# Minibinder mutations against the Gordonia TY-Chap N-terminal domain protein

Target sequence: MTTSPEQIITDTWRDFTEDLAARLGDLAPGRFDFLEAFRASDRLQLITFRATKPGRIRCTIADDALGDDGHSDAALTSAGFRHLPSRREHVLDITRHQHGVTAVHCIRLLRETWDIPFPTFLLLRDACRTATPFADHAPLYSAATKRHLWAVPDLED

Starting binder sequence: SSEAFAEAISLLEEVARNRGFSRKRIEKAMKLLKELIKNSDDDDDEIKMFARRHLRFLEKLAEAQ

Predicted starting complex, target first:
Amino acid sequence: MTTSPEQIITDTWRDFTEDLAARLGDLAPGRFDFLEAFRASDRLQLITFRATKPGRIRCTIADDALGDDGHSDAALTSAGFRHLPSRREHVLDITRHQHGVTAVHCIRLLRETWDIPFPTFLLLRDACRTATPFADHAPLYSAATKRHLWAVPDLED
Amino acid sequence: SSEAFAEAISLLEEVARNRGFSRKRIEKAMKLLKELIKNSDDDDDEIKMFARRHLRFLEKLAEAQ
Repeated sequence: MTTSPEQIITDTWRDFTEDLAARLGDLAPGRFDFLEAFRASDRLQLITFRATKPGRIRCTIADDALGDDGHSDAALTSAGFRHLPSRREHVLDITRHQHGVTAVHCIRLLRETWDIPFPTFLLLRDACRTATPFADHAPLYSAATKRHLWAVPDLED
Repeated sequence: SSEAFAEAISLLEEVARNRGFSRKRIEKAMKLLKELIKNSDDDDDEIKMFARRHLRFLEKLAEAQ
């Protein structure tokens, strides 16, 4: 009868994973989506998903979004990402039919590598197409999506 | 205000880390989110959407306590 808080959290992550999988499956060529986290002190852009051509998606994680320890590299390698040192990025190229498995891997990274506690801290945002990689990307938005995201004012300490 | 938002988010992070899901902390976070929604300017639709998402989620957690 009564659902535990842990089960509620698990169910919410499952629902978010299914939503992400559906959005990746529907991502149009030339379009980008960004997965961003909102925290008390900042807003972080974590993973970019780009439909590079019909049936193909590139997932990109900038090195700057990762910590300096080796745990992040191992987690990304385990999820299938490869490091591009000259671009300061980790990338995973998938076919569109892999969108479900890819969503699962992305959620695992969010929960375990970035320590995101609930999906409510995340926003998946549409963006205008650009030719830039995640580390070089210009701010993107659509008419339905604004770049006015939550930010805490400048904090001293 | 941004102060109310930051405090609410900090309480949400604390709730998540403690695993105990203290009803008192959840209810405090919910109160702050309700105040944020009530006191936000009309131009802050994204802030209100974010606060409502968290509020609905916290209501579920509070019921599980």

The target is a TY-Chap N-terminal domain-containing protein from Gordonia, possibly a single domain of it, and the binder is a helical protein of 65 residues. The site on the target includes an N-terminal helix (P5, I8, I9, T12), a stretch from P117 to F121, and a strand region with adjoining loop (F38, R39, A40, L123, R125). The binder meets it mainly with helices 1 and 3. All structures and outcomes here come from prediction, and nothing has been measured.

Each step mutates the parent sequence, meaning the best design so far, and is compared with it. Mutations always refer to the binder.

Step 1. A6R/F50V changes both contact helices. A6, in helix 1, only grazes target A40, while F50, in helix 3, rests against target F38 and T120. With the starting sequence as the baseline, the pair raises predicted affinity by a large margin and becomes the parent sequence. R6 still only grazes target A40. V50 keeps target F38 but no longer reaches T120, and the binder settles into a different position. A smaller hydrophobic side chain may let helix 3 seat more comfortably, though the gain cannot be assigned to either mutation alone.

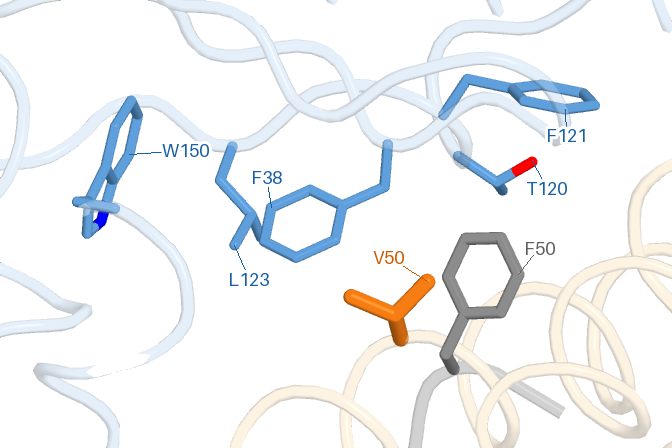
F50V near target F38, T120, F121 and L123, with the old side chain in gray, the new one in orange and target residues in blue. Only one of the repeated predictions is pictured each time, with dashes for its possible hydrogen bonds; some don't hold up in repeat predictions, and the text doesn't count them.

Step 2. In F21Y/E46D, the loop residue F21 starts out against target P5, E6, I9 and F118, and E46 in helix 3 forms salt bridges with target R43 and R125. The pair improves predicted binding, and both mutations are carried forward. Y21 touches the same residues as the phenylalanine did. D46 keeps the salt bridges and adds contact with target F38. The shorter acid may fit more snugly beside the arginines, but the tyrosine could also contribute.

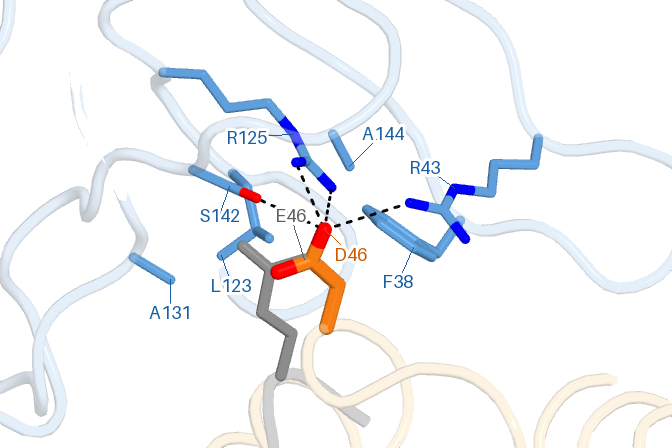
E46D with target F38, R43, L123 and R125.

Step 3. F57E replaces a helix 3 ring that lies among target I8, I9, T12, F118 and T120. The mutant should bind the target far less avidly than the parent sequence, according to the prediction, and is dropped. The model cannot place it reliably, so there are no new contacts to read. The likely cause is that glutamate both removes a broad hydrophobic surface and brings a charge into a largely nonpolar patch.

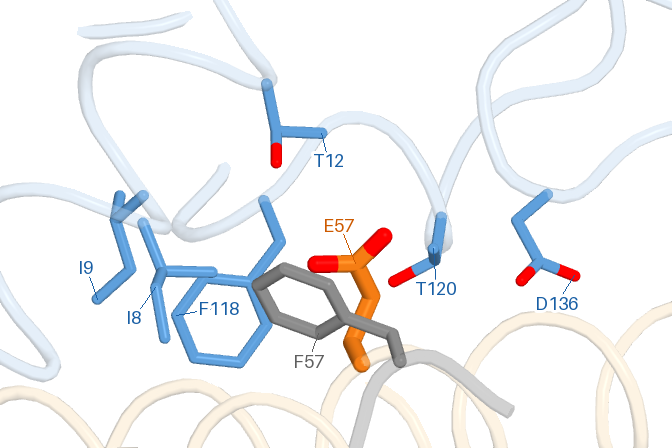
F57E laid onto the pose of the parent sequence, with target I8, I9, T12, F118 and T120.

Step 4. F57K/K60R puts a positive charge in place of the same ring and also changes K60, which brushes target I8 a turn further along helix 3. The expected effect on affinity is strongly detrimental, and the parent sequence stays. Again, no dependable binding arrangement emerges. Lysine has a hydrocarbon stem, but it is probably a poor substitute for a flat ring in this patch. Any separate effect of K60R is unknown.

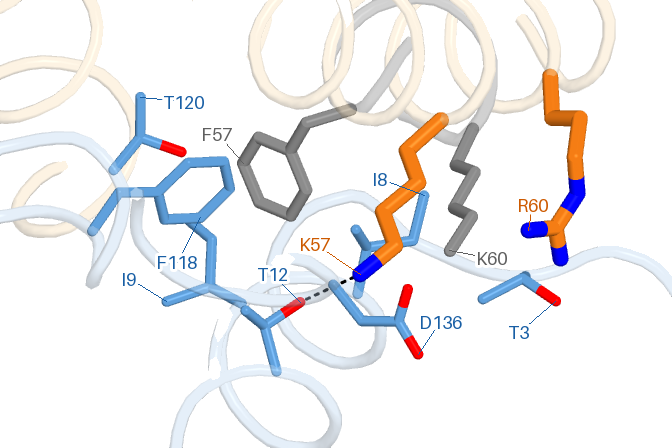
F57K/K60R with target I8, I9, T12, F118 and T120.

Step 5. I9V/S10K changes neighbors in helix 1. Binder I9 contacts target R39, A40 and F121, and S10 lightly touches target A40. Against the parent sequence, the pair is predicted to leave binding about the same, and it is not kept. V9 retains the contacts of the isoleucine, and K10 lies more fully against target A40. A slightly smaller branched side chain seems adequate at position 9, although opposing effects of the two mutations could cancel.

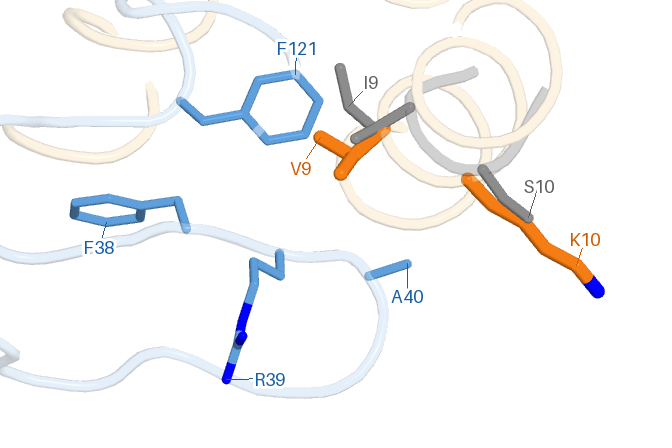
I9V/S10K with target F38, R39, A40 and F121.

Step 6. A64G removes a methyl group that sits against target P5 at the end of helix 3. The mutant and the parent sequence come out roughly equivalent in predicted binding, so A64 stays. G64 only skims target T3, the binder moves, and binder L12 loses touch with target F121. These contacts appear to matter little, perhaps because the helix end lies at the rim of the interface.

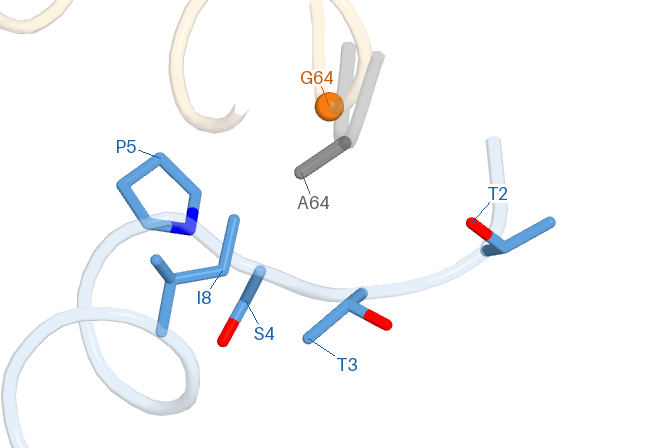
A64G with target T3, S4, P5 and I8.

Step 7. R53E/H54T changes the middle of helix 3. R53 hydrogen-bonds to the backbone of target P119 and L122 and leans on target T120 and L123. H54 hydrogen-bonds to target T120 and lies against both it and F121. With the parent sequence as the baseline, the pair lowers predicted affinity and is discarded. E53 keeps only contact with target T120. T54 preserves the hydrogen bond but not the packing, and binder E13 loses target F121. The missing histidine ring or the new negative charge could be responsible, and this step does not separate them.

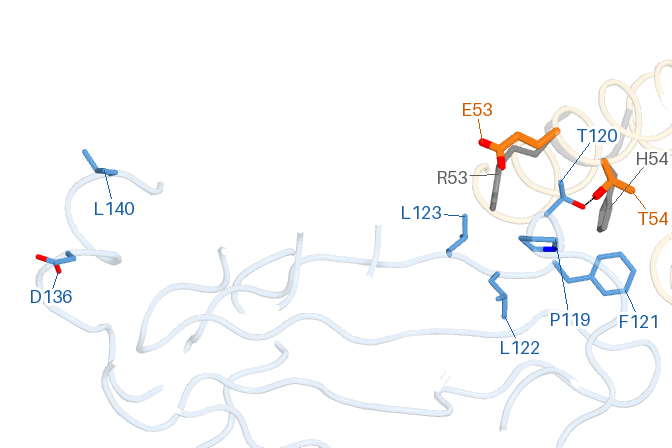
R53E/H54T with target P119, T120, F121, L122 and L123.

Step 8. F57I/L61A shrinks two hydrophobic residues of helix 3. F57 covers the patch around target I9, T12 and F118, and L61 contacts target P5 and I8. The pair greatly weakens predicted binding and is not kept. The model finds no trustworthy placement for the binder. Both replacements are nonpolar, which suggests that hydrophobicity alone is insufficient and that this face needs enough bulk, suitably shaped, to cover the target's N-terminal helix. How the loss divides between the two positions is unknown.

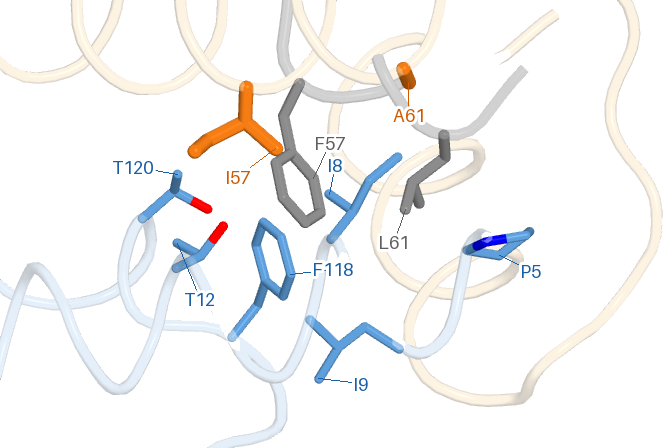
F57I/L61A with target P5, I8, I9, T12 and F118.

Step 9. H54D changes only the histidine that hydrogen-bonds to target T120 and nestles against T120 and F121. The mutant is expected to bind much less avidly than the parent sequence, so H54 remains. Its position on the target is too uncertain to interpret. Aspartate can accept hydrogen bonds, but it lacks the ring and would carry a charge up against a phenylalanine. Together with step 7, this suggests that position 54 needs packing as well as a polar group.

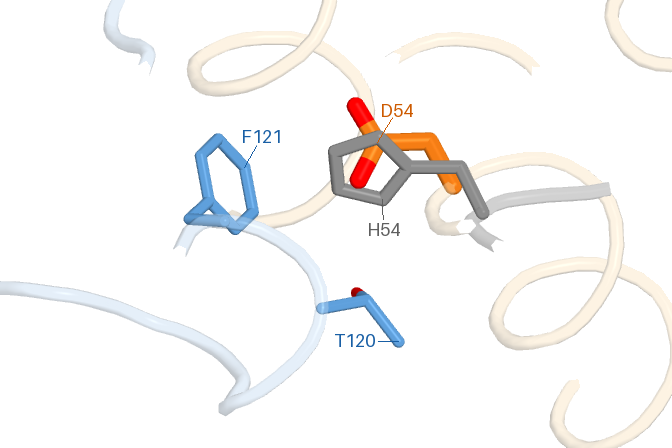
H54D laid onto the pose of the parent sequence, with target T120 and F121.

Step 10. D46Y/R53Y puts tyrosines at two charged positions in helix 3. D46 pairs with target R43 and R125 and touches F38, while R53 bonds to the backbone of target P119 and L122. The predicted effect on affinity is severely detrimental, and neither mutation is retained. Y46 contacts target F38, R43, L123 and H137, but the salt bridges are gone. Y53 keeps target T120 and reaches W150, A151 and P153, hydrogen-bonding to the W150 backbone. The binder repositions, with H54 gaining a hydrogen bond to the target T120 backbone and V50 losing target L123. The new contacts probably fail to make up for the lost charge pairing or the displacement by bulky rings.

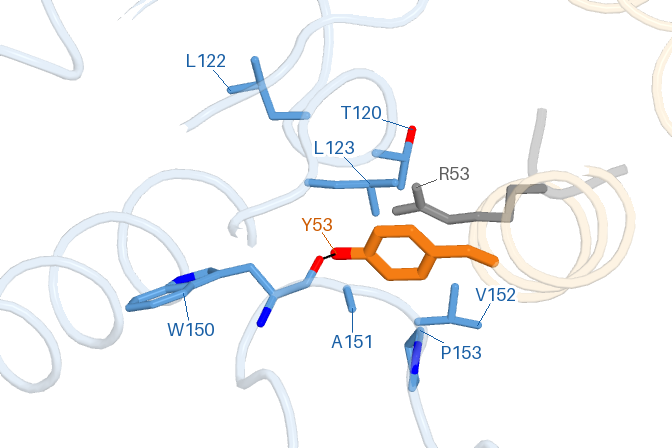
R53Y with target T120, L123, W150, A151 and P153.

Step 11. F57Y/K60R adds a hydroxyl to the ring that lies between the target's N-terminal helix and F118, and again swaps the lysine that brushes target I8. Against the parent sequence, it is predicted to make a far poorer binder and is dropped. No reliable bound arrangement is found. The patch may have no room or hydrogen-bond partner for the hydroxyl. However, K60R is never tested alone, so the loss cannot be pinned on tyrosine.

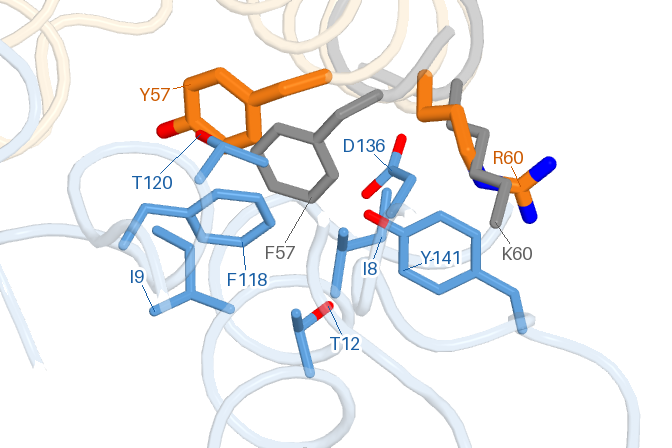
F57Y/K60R with target I8, I9, T12, F118 and T120.

Step 12. S10T adds a methyl group to the helix 1 serine that grazes target A40. The computed comparison with the parent sequence is essentially a tie, and S10 stays. T10 makes the same faint contact, and binder A64 loses target P5 at the far end of the interface. Position 10 probably sits too far out for an extra methyl to matter.

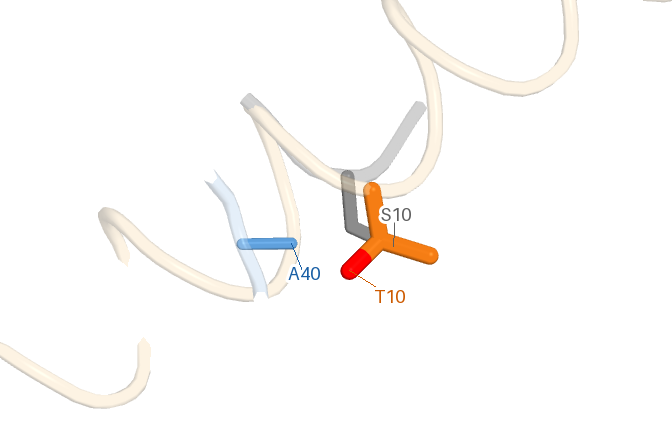
S10T beside target A40.

Step 13. A16R/R53K enlarges A16, which fits against target P117 and F118 from helix 1, and replaces the arginine that bonds to the target P119 and L122 backbone. With the parent sequence as the baseline, the pair sharply lowers predicted affinity and is discarded. R16 forms a salt bridge with target D115 and keeps P117 but loses F118. K53 retains target T120 and the bond to L122, giving up P119 and L123. As the binder shifts, E13 gains target P117, while Y21 loses target F118 and F57 loses target I9. A long side chain at position 16 may push the binder off the hydrophobic patch, though the lysine could share the blame.

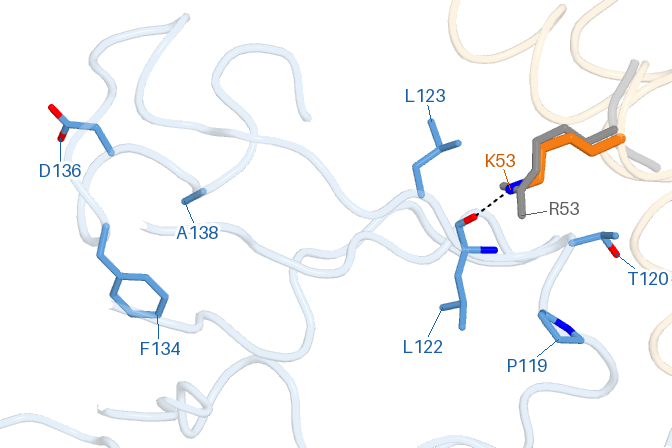
R53K with target P119, T120, L122 and L123.

Step 14. I47R puts a charged residue in place of a helix 3 isoleucine that touches target F38. It has no appreciable effect on predicted binding and is not carried forward. R47 makes no consistent contact with the target. The isoleucine contact seems dispensable, possibly because binder D46 and V50 also cover target F38.

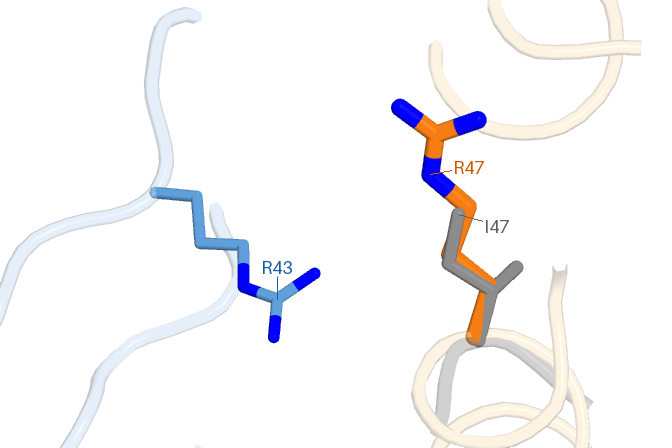
I47R near target R43.

Step 15. R53N replaces the arginine that touches target T120 and L123 and bonds to the backbone of P119 and L122 with a short, neutral amide. The mutant is predicted to bind more avidly than the parent sequence and takes its place. N53 contacts only target T120. Binder H54 gains a hydrogen bond to the target T120 backbone, and binder L12 loses target F121. The arginine's backbone bonds are thus dispensable in the model, so their loss need not explain steps 7, 10 or 13, each of which includes a second mutation. A compact residue may let H54 seat better, although the same H54 bond appears in step 10 and is no guarantee of a gain.

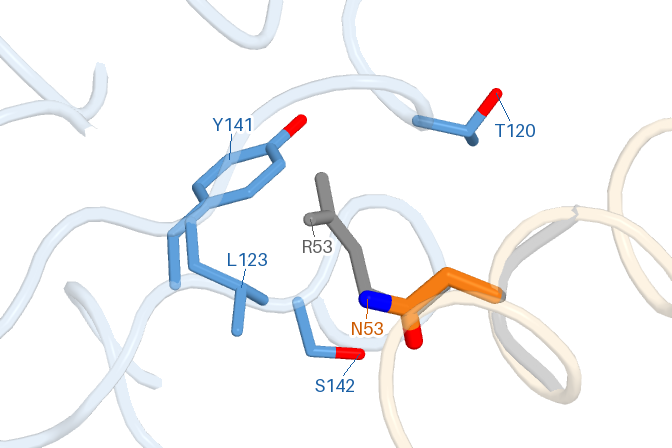
R53N with target T120 and L123, the earlier binder laid onto the mutant's pose.

Step 16. S10A removes the hydroxyl from the serine at the edge of target A40. Little or no effect on affinity is expected, and the parent sequence stays. A10 touches target A40 just as lightly. With the threonine and lysine variants, this suggests that position 10 is permissive.

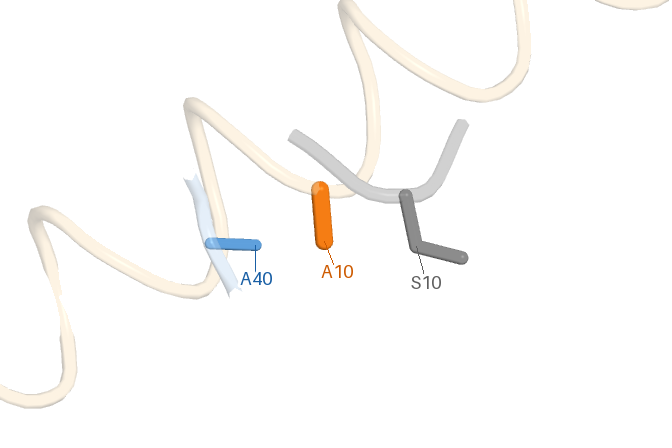
S10A beside target A40.

The best design overall comes from step 15 and carries A6R/F21Y/E46D/F50V/R53N. It is predicted to bind far better than the starting sequence, and the model is confident in its interface.

Final binder sequence: SSEAFREAISLLEEVARNRGYSRKRIEKAMKLLKELIKNSDDDDDDIKMVARNHLRFLEKLAEAQ

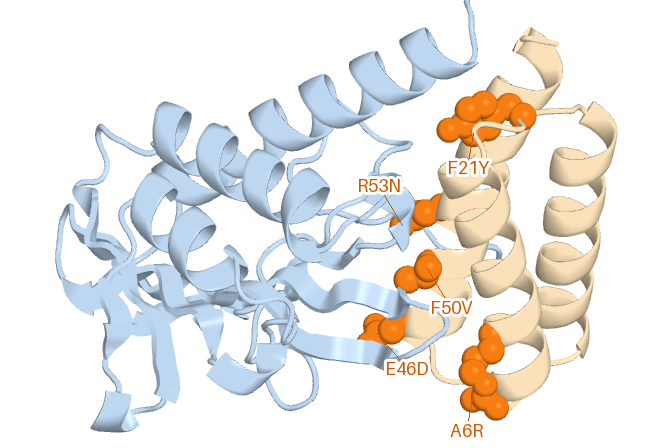
The final complex, with the target in pale blue, the binder in pale orange and side chains that differ from the start as orange spheres.

For this target, the predictions favor an interface built on helix 3. They favor phenylalanine at binder position 57, against target I9, T12, F118 and T120, and histidine at 54, which combines hydrogen bonds to target T120 with packing against F121. A compact, neutral asparagine is preferred to arginine at 53. Evidence from paired mutations also supports leucine at 61 over target P5 and I8, valine at 50 by target F38 and L123, and an acid at 46 facing target R43 and R125. From helix 1 and its loop, the favored designs supply a branched hydrophobic residue at 9, a small one at 16 against target P117 and F118, and an aromatic ring at 21. Binder positions 10, 47 and 64 tolerate the changes tried.

The predictions argue most directly against an acid at binder position 54 or 57. With less certainty, they disfavor other replacements of F57, trimming L61, a long side chain at 16, and tyrosines at 46 and 53. New contacts or salt bridges do not bring a predicted gain in the variants where existing packing and charge pairs are disturbed to make them.